# A nanobody against an insect gamma-glutamylcyclotransferase family protein

The surface this nanobody covers is made mostly of loops, with contributions from helices and strands, and it mixes aromatic and aliphatic side chains with charged ones, many of them acidic. It belongs to a gamma-glutamylcyclotransferase family protein from Endopterygota. Every structure and every change in binding described here comes from computation, not from measurement.

Target sequence: MSSSLSKVFVYGTLKKNQPNHYWLTNKNNGAASFLSNGTTKIRYPLVISTRYNIPFLLNKPGIGRNIKGEIYEINDEMLTKLDILEDYPELYDRQIEPIETDSGLVHCWVYLLRNFPTKMLDKSHLEEYTETSELPYLESYDSSSEPHDAFDISKDRL

Starting nanobody: QLQLVESGGGLVQAGGSMRLSCAASGTVANAIMGWHRQAPGKQRELVARIRFRYTSYDDSVKGRFTISRDNTKNTVYLQMNSLKVEDTAVYYCAALKFVSATDLEYTPYWGQGTQVTVSS

The two are predicted to dock like this:
């Protein structure tokens, strides 16, 4: 049945044509409708980190770039599923952010890291994430790119 | 602490089928999930893994085993078809979960295992 609608701004793997976009289009997860492109009004560091080339938006306002992304209108079921995907609130946090659009300011949920190693700030600060052959989002088993000991080592290796 | 509990093991005739389940005590949607097995006198080996929609398999089980997940139940499955005596092992569910960005490391979790015995 009907539920309240929220707006979410996505900047990483959930964007159209990016590796996790299917999460938003899968009707079993709920409903999502594209509203517009947008750019964060506040600057944030968007960095690629870990051996899996994961885009992270770091909660250091005023540092980095105005981040380009996409706005979706979503129902409560989809918001719950996105919270599961992002492991909110244990890993990612979320907060309402002003997003600039051609039609003015839109306030959207944005997922970001509140806690992170300060050395992540030393990585390149991106304006926009796109998976490329130079920075592939590593999801599949590949003995040359998968950590050899991801499952086979003691806890002190991990 | 995330806990993993395997079920569905037992005795099965060669050529038969069996489905293993791994119930997680918390969300595993963003985890790398895997099934490992350890035959008597052998090292534990990766059988199958799944991350989001992407799966991979050991060559010895390709075409016979299928890993899948149900994120609404926090459960991962291993469908095993065309079973062979050499598939006899204790099967372990494993999760690598990225629980904190402060260390930039996945945390491993293991189940206690379920016995699969394939008789000729």
């Amino acid at each position: 049945m009907s539920s309240s609608l929220s707006k979410v701004f996505v900047y990483g793997t959930l964007k159209k044509n990016q590796p996790n976009h299917y999460w938003l289009t899968n009707k079993n997860n709920g409903a999502a409708s594209f509203l517009s492109n947008g750019t964060t009004k506040i600057r944030y560091p968007l960095v690629i980190s870990t051996r899996y080339n994961i885009p992270f938006l770091l909660n250091k306002p005023g540092i980095g770039r105005n981040i380009k992304g996409e706005i979706y209108e979503i129902n409560d079921e989809m918001l719950t599923k996105l919270d599961i995907l992002e492991d909110y609130p244990e890993l990612y946090d979320r907060q309402i952010e002003p997003i600039e659009t051609d039609s003015g300011l839109v306030h959207c949920w944005v997922y970001l890291l509140r806690n992170f190693p300060t050395k992540m700030l030393d990585k390149s600060h991106l304006e926009e994430y796109t998976e490329t052959s130079e920075l592939p989002y590593l999801e599949s088993y590949d003995s040359s790119s998968e950590p050899h000991d991801a499952f086979d080592i003691s806890k002190d290796r991990l | 602490q995330l806990q993993l509990v395997e079920s569905g093991g037992g005795l099965v005739q060669a050529g038969g089928s069996m489905r293993l389940s791994c119930a997680a005590s918390g969300t595993v949607a963003n985890a790398i999930m895997g099934w490992h097995r350890q035959a008597p006198g052998k090292q534990r080996e990766l059988v199958a893994r799944i991350r989001f929609r992407y799966t991979s398999y050991d060559d010895s089980v390709k075409g016979r085993f299928t890993i899948s997940r149900d994120n609404t139940k926090n459960t991962v499955y291993l469908q095993m078809n065309s079973l062979k005596v050499e598939d006899t092992a204790v099967y372990y569910c494993a999760a690598l979960k990225f629980v904190s960005a402060t260390d930039l490391e996945y945390t491993p979790y293991w189940g206690q295992g379920t016995q699969v015995t394939v008789s000729s």

Residues are numbered sequentially along each chain, not by an antibody scheme. CDR1, CDR2 and CDR3 are the nanobody's binding loops. Each trial is made from, and compared with, the parent sequence, meaning the best design up to that point.

## CDR3 and CDR2

What happens when binder Tyr106, in CDR3, changes to Asp? The design ranks worse, and the parent sequence stays. The tyrosine rests against target Tyr52, whereas the aspartate variant cannot be placed reliably on the target. A short, charged side chain is probably a poor replacement for a ring beside another aromatic residue.

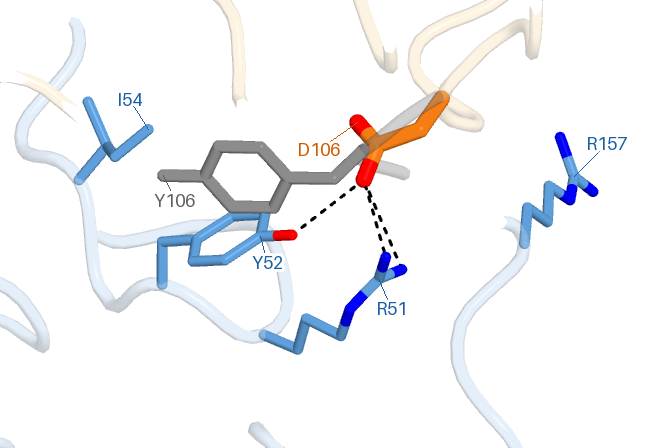
Binder Tyr106 to Asp, with the old side chain in gray, the new one in orange, and target Arg51, Tyr52, Ile54 and Arg157 in blue. Dashes in these pictures mark polar contacts in a single prediction; the description keeps to bonds found in a majority of the models.

How does the design fare with Ala101 to Gly and Thr102 to Pro, both in the binder's CDR3? Predicted binding is stronger, and both substitutions enter the parent sequence. Ala101 only grazes the target around Leu91, Leu113 and Asn115, and glycine keeps just a light touch on Asn115. Thr102 lies against Asn115, while proline has no lasting contact. Elsewhere, binder Arg51 gains a hydrogen bond to target Tyr137. Glycine and proline both alter backbone preferences, so the benefit may lie in loop shape, though neither can be credited alone.

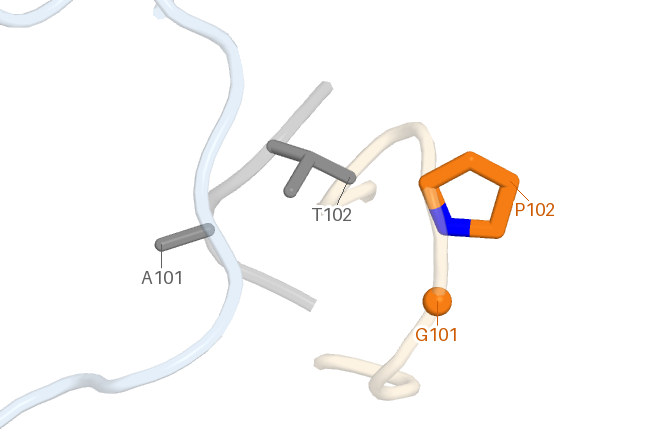
Binder Ala101 to Gly and Thr102 to Pro, with the old binder laid onto the new pose and no target residue near enough to draw.

What is the effect of Ser56 to Ala in the binder's CDR2? The ranking is essentially unchanged, and serine is retained. Neither side chain holds a steady contact with the target in this comparison, which may be why removing the hydroxyl matters so little.

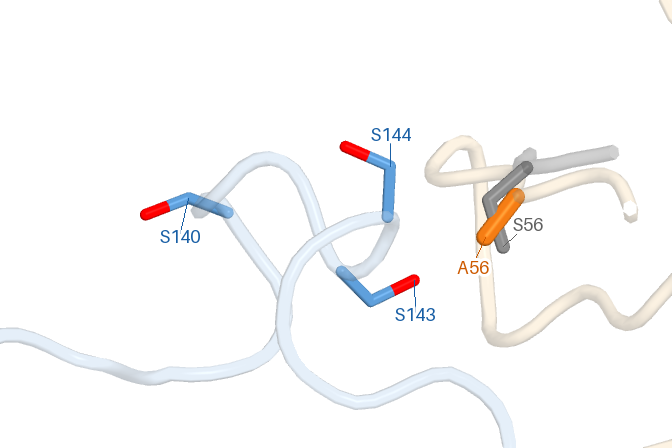
Binder Ser56 to Ala, with target Ser140, Ser143 and Ser144.

In the same loop, what follows from changing binder Arg53 to Phe? Predicted binding is far weaker, so the substitution is dropped. Arginine lies against Tyr22 on a target helix, and with phenylalanine no dependable bound arrangement emerges. The tyrosine may favor a flexible, positively charged partner over another rigid ring.

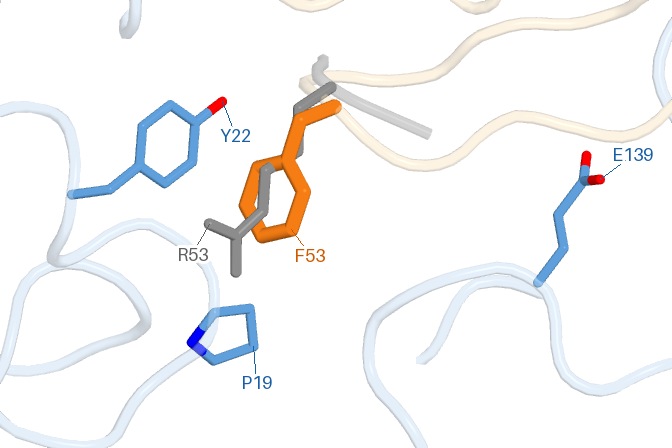
Binder Arg53 to Phe, with target Pro19, Tyr22 and Glu139.

Where does Phe98 to Ile, in the binder's CDR3, leave the design? It ranks better, and Ile98 joins the parent sequence. Phenylalanine reaches target Thr50, Ile54, Phe56 and Leu91, but isoleucine keeps only Leu91. The hydrogen bond from binder Arg51 to target Tyr137 also disappears. These losses do not explain the gain, although a smaller hydrophobic residue might fit with less strain.

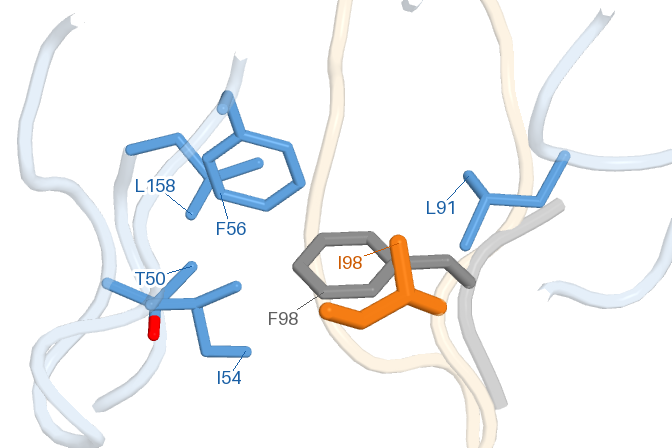
Binder Phe98 to Ile, with target Thr50, Ile54, Phe56, Leu91 and Leu158.

How does binder Tyr106 to Val compare with the parent sequence? It is computed to be strongly unfavorable, and tyrosine stays. Here tyrosine contacts target Tyr52 and Asp156, while valine reaches only Tyr52. Binder Thr27 also loses target Ile84 and binder Leu104 loses target Leu113, although binder Phe52 picks up target Glu139. Together with the aspartate trial, this suggests that position 106 needs the reach and broad face of a ring, and that hydrophobicity alone is insufficient.

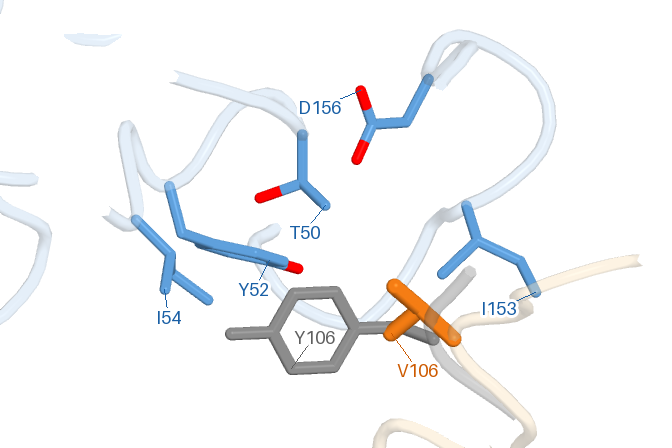
Binder Tyr106 to Val, with target Thr50, Tyr52, Ile54, Ile153 and Asp156.

## Charged and hydrophobic contacts across the binding loops

What comes of pairing Gly34 to Trp in the binder's CDR1 with Lys97 to His in CDR3? The pair ranks far worse and is set aside. In the parent sequence, Gly34 just brushes target Phe151 and Lys97 forms a salt bridge with target Asp87. The variant gives no trustworthy model of the complex. Tryptophan may be too bulky, and the shorter, mostly neutral histidine may fail to hold the salt bridge, but the trial cannot separate these effects.

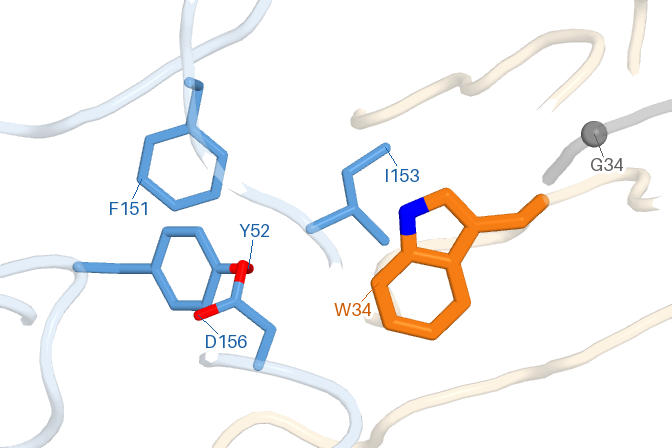
Binder Gly34 to Trp, with target Tyr52, Phe151, Ile153 and Asp156.

What does Arg51 to Asn do in the binder's CDR2? It weakens predicted binding, so arginine remains. Both residues hydrogen-bond to the backbone of target Leu138, but only arginine also leans on target Tyr52. Other contacts shift too: binder Arg53 leaves target Tyr22 and forms a salt bridge with Glu131, binder Phe52 gains target Leu138, and binder Thr27 loses target Ile84. The lost packing against the tyrosines plausibly outweighs the additions.

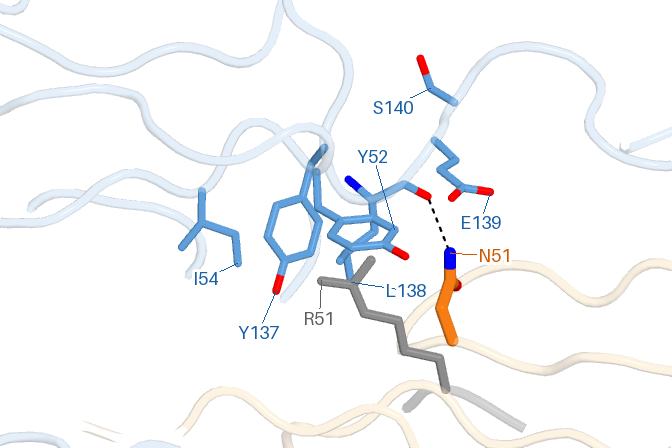
Binder Arg51 to Asn, with target Tyr52, Tyr137, Leu138 and Glu139 among the residues drawn.

How does the ranking respond to Ser100 to Arg in the binder's CDR3? It stays about level, and the parent sequence keeps serine. Serine contacts target Leu91 and hydrogen-bonds to the backbone of Asn115. Arginine instead bonds to the backbone of target Pro89 and Glu90, forms a salt bridge with Asp93 and rests on Asn115, while further contacts appear elsewhere. It also comes close to the like charge of target Arg114. That repulsion, with the cost of immobilizing a long side chain, may cancel the gains.

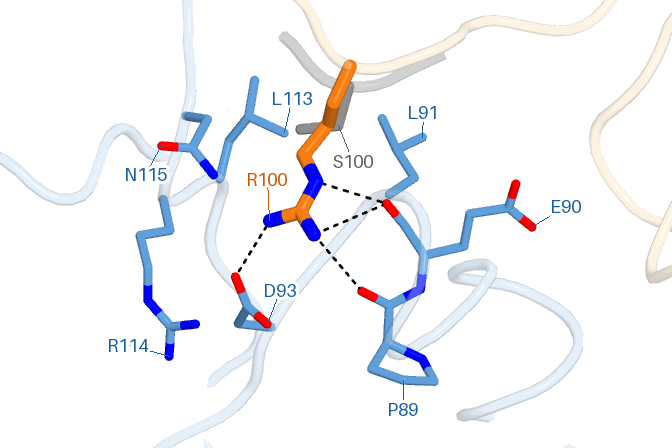
Binder Ser100 to Arg, with target residues including Pro89, Glu90, Asp93, Arg114 and Asn115.

What if the binder takes both Arg49 to Asp in CDR2 and Leu96 to Phe in CDR3? Predicted binding is much weaker, and neither is kept. Arg49 forms a salt bridge with target Glu146 and contacts Ala150, whereas aspartate only skims Phe151. At position 96, phenylalanine keeps leucine's contact with target Phe151 and adds Ile153. Reversing a charge beside an acidic stretch of the target is a plausible cause, but crowding by the larger ring cannot be excluded.

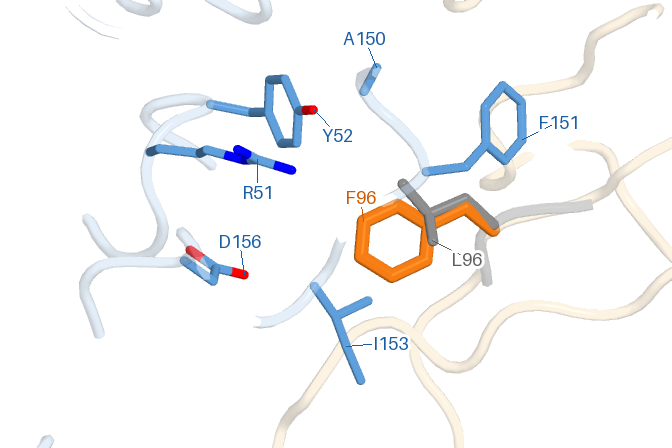
Binder Leu96 to Phe, with target residues including Tyr52, Ala150, Phe151 and Ile153.

Near the end of the binder's CDR3, how does Pro108 to Phe turn out? It ranks far worse, leaving proline in place. Proline sits against target Ile153, and the phenylalanine variant has no well-defined position on the target. The site may have room only for a compact residue, or the loop may depend on proline's stiffness.

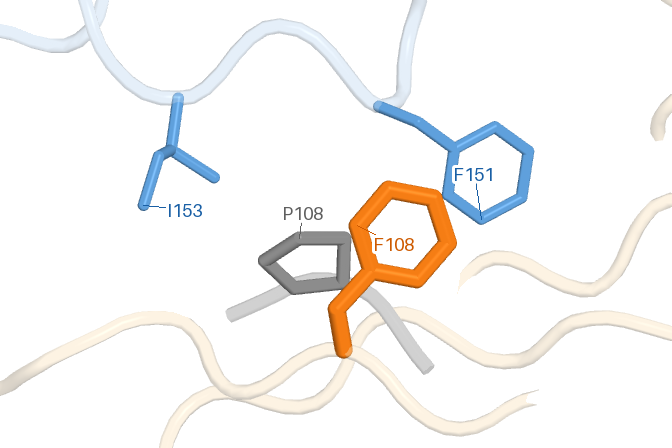
Binder Pro108 to Phe, with target Phe151 and Ile153.

## The CDR1 and CDR2 side of the interface

What results from Thr27 to Gly in the binder's CDR1 together with Ser56 to Lys in CDR2? The combination is computed to be favorable and becomes the parent sequence. Threonine contacts target Ile84 and Asp87, while glycine retains only a faint contact with Asp87. Ser56, which by this stage hydrogen-bonds to target Glu146, gives way to a lysine that bonds to the backbone of Ser143.

Elsewhere, binder Asn30 and Arg51 gain hydrogen bonds to the backbone of target Leu85 and Tyr137, respectively, and binder Thr72 in the framework meets target Lys81. Glycine may let CDR1 settle differently, and lysine may suit its acidic surroundings, but their separate shares are unknown.

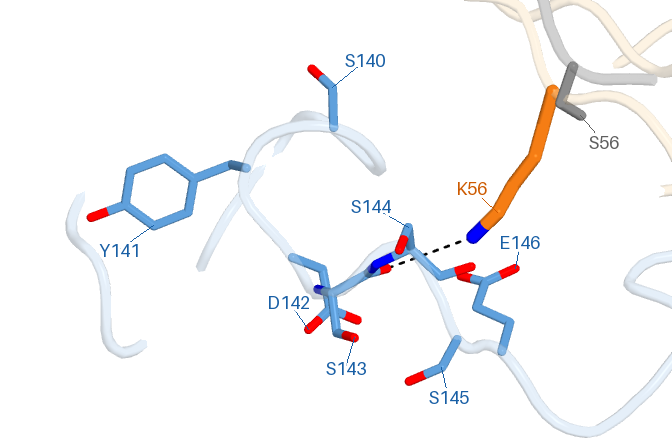
Binder Ser56 to Lys, with the target segment from Ser140 to Glu146.

How do Asn30 to Leu and Met33 to Leu perform together in the binder's CDR1? They rank far worse and are not carried forward. Leu30 contacts target Glu86 and Tyr92, but asparagine's hydrogen bond to the backbone of Leu85 is gone. Position 33 makes only glancing contact with target Phe151 either way. Binder Arg51 also loses its bond to the backbone of target Tyr137. The missing hydrogen bonds could account for the drop, as could altered packing within the nanobody at position 33.

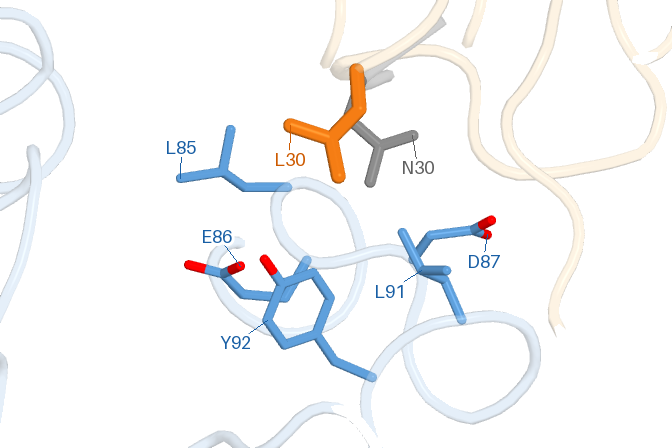
Binder Asn30 to Leu, with target Leu85, Glu86, Asp87, Leu91 and Tyr92.

What is the outcome of Gly34 to Ser in the binder's CDR1 plus Phe52 to Arg in CDR2? The pair is computed to be highly unfavorable, and the parent sequence stands. Gly34 lies at the fringe of target Phe151, and Phe52 nestles among target Asn20, Leu85 and Tyr137. The variant's placement is too uncertain to yield contacts. Putting a charge where the ring sits is probably costly, though the serine may contribute.

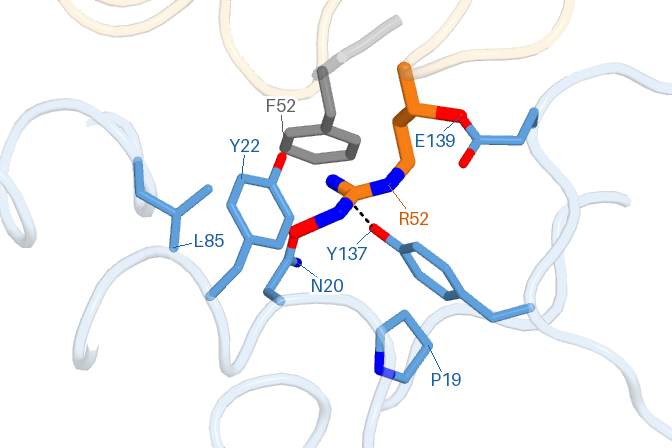
Binder Phe52 to Arg, with target residues including Asn20, Tyr22, Leu85 and Tyr137.

And what of binder Phe52 to His on its own? Predicted binding is far weaker, so phenylalanine is retained. Histidine makes only marginal contact with target Asn20 and Leu85 and no longer lies against Tyr137. Binder Arg51 loses its hydrogen bond to that tyrosine's backbone as well. This trial isolates position 52 and suggests that a smaller, more polar ring cannot fill the site as phenylalanine does.

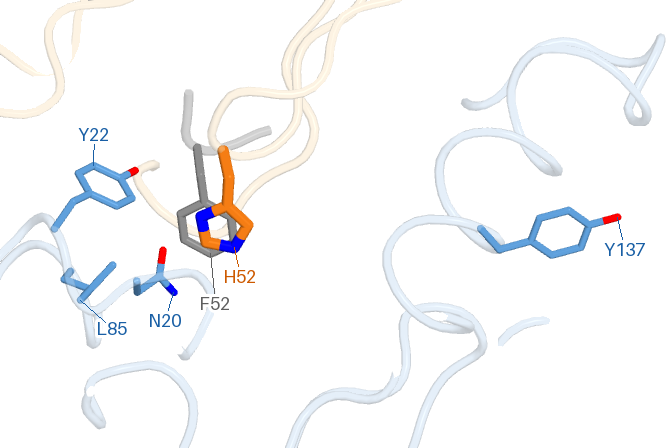
Binder Phe52 to His, with target Asn20, Tyr22, Leu85 and Tyr137.

How does Tyr54 to Gln, also in the binder's CDR2, affect the design? It ranks better, and the substitution is kept. Glutamine preserves tyrosine's contact with target Leu138 and adds a hydrogen bond to the backbone of Glu139. Its flexible amide appears well suited to the polar backbone of this target loop.

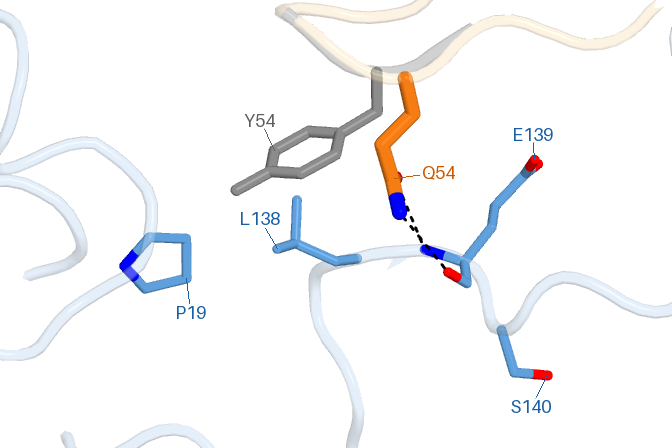
Binder Tyr54 to Gln, with target Pro19, Leu138, Glu139 and Ser140.

## The interface as a whole

The best design of the series carries Thr27 to Gly, Tyr54 to Gln, Ser56 to Lys, Phe98 to Ile, Ala101 to Gly and Thr102 to Pro. It ranks far better than the start, and its interface is predicted with confidence.

Final nanobody: QLQLVESGGGLVQAGGSMRLSCAASGGVANAIMGWHRQAPGKQRELVARIRFRQTKYDDSVKGRFTISRDNTKNTVYLQMNSLKVEDTAVYYCAALKIVSGPDLEYTPYWGQGTQVTVSS

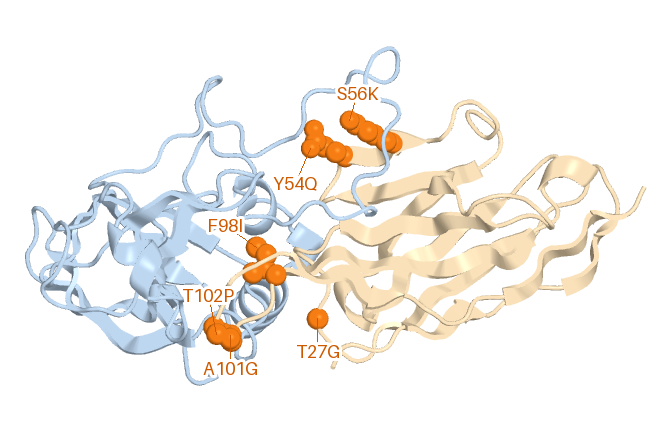
The whole final complex, with the target in pale blue, the binder in pale orange and the side chains that differ from the start as orange spheres.

The predictions favor large aromatic residues at two binder positions: Phe52 against target Leu85 and Tyr137, and Tyr106 against target Thr50, Tyr52 and Asp156. They also favor binder Arg51 and Arg53 beside target Tyr52 and Tyr22, respectively. Rings are not preferred everywhere. The binder ranks better with compact Ile98 on target Leu91, with Pro108 on target Ile153, and with Gln54 bonding to the target backbone.

In the final model, binder Ile32, His36, Leu46, Ala94 and Leu96 surround target Phe151, and binder Leu104 occupies a hydrophobic patch that includes target Phe56, Leu113 and Met120. None of these binder positions is varied alone. Paired trials give tentative support to keeping positive Arg49 and Lys97, which end up facing target Glu139 and Asp87, along with the binder's hydrogen-bonding Asn30 and small Gly34. Likewise, binder Gly27 with Lys56, and Gly101 with Pro102, are favored as pairs.

In the binder, the predictions argue against shrinking or charging the aromatic anchors, shortening Arg51, and placing phenylalanine at position 53 or 108. They favor side chains whose size and polarity match the local surface, and extra contacts alone do not ensure a better rank.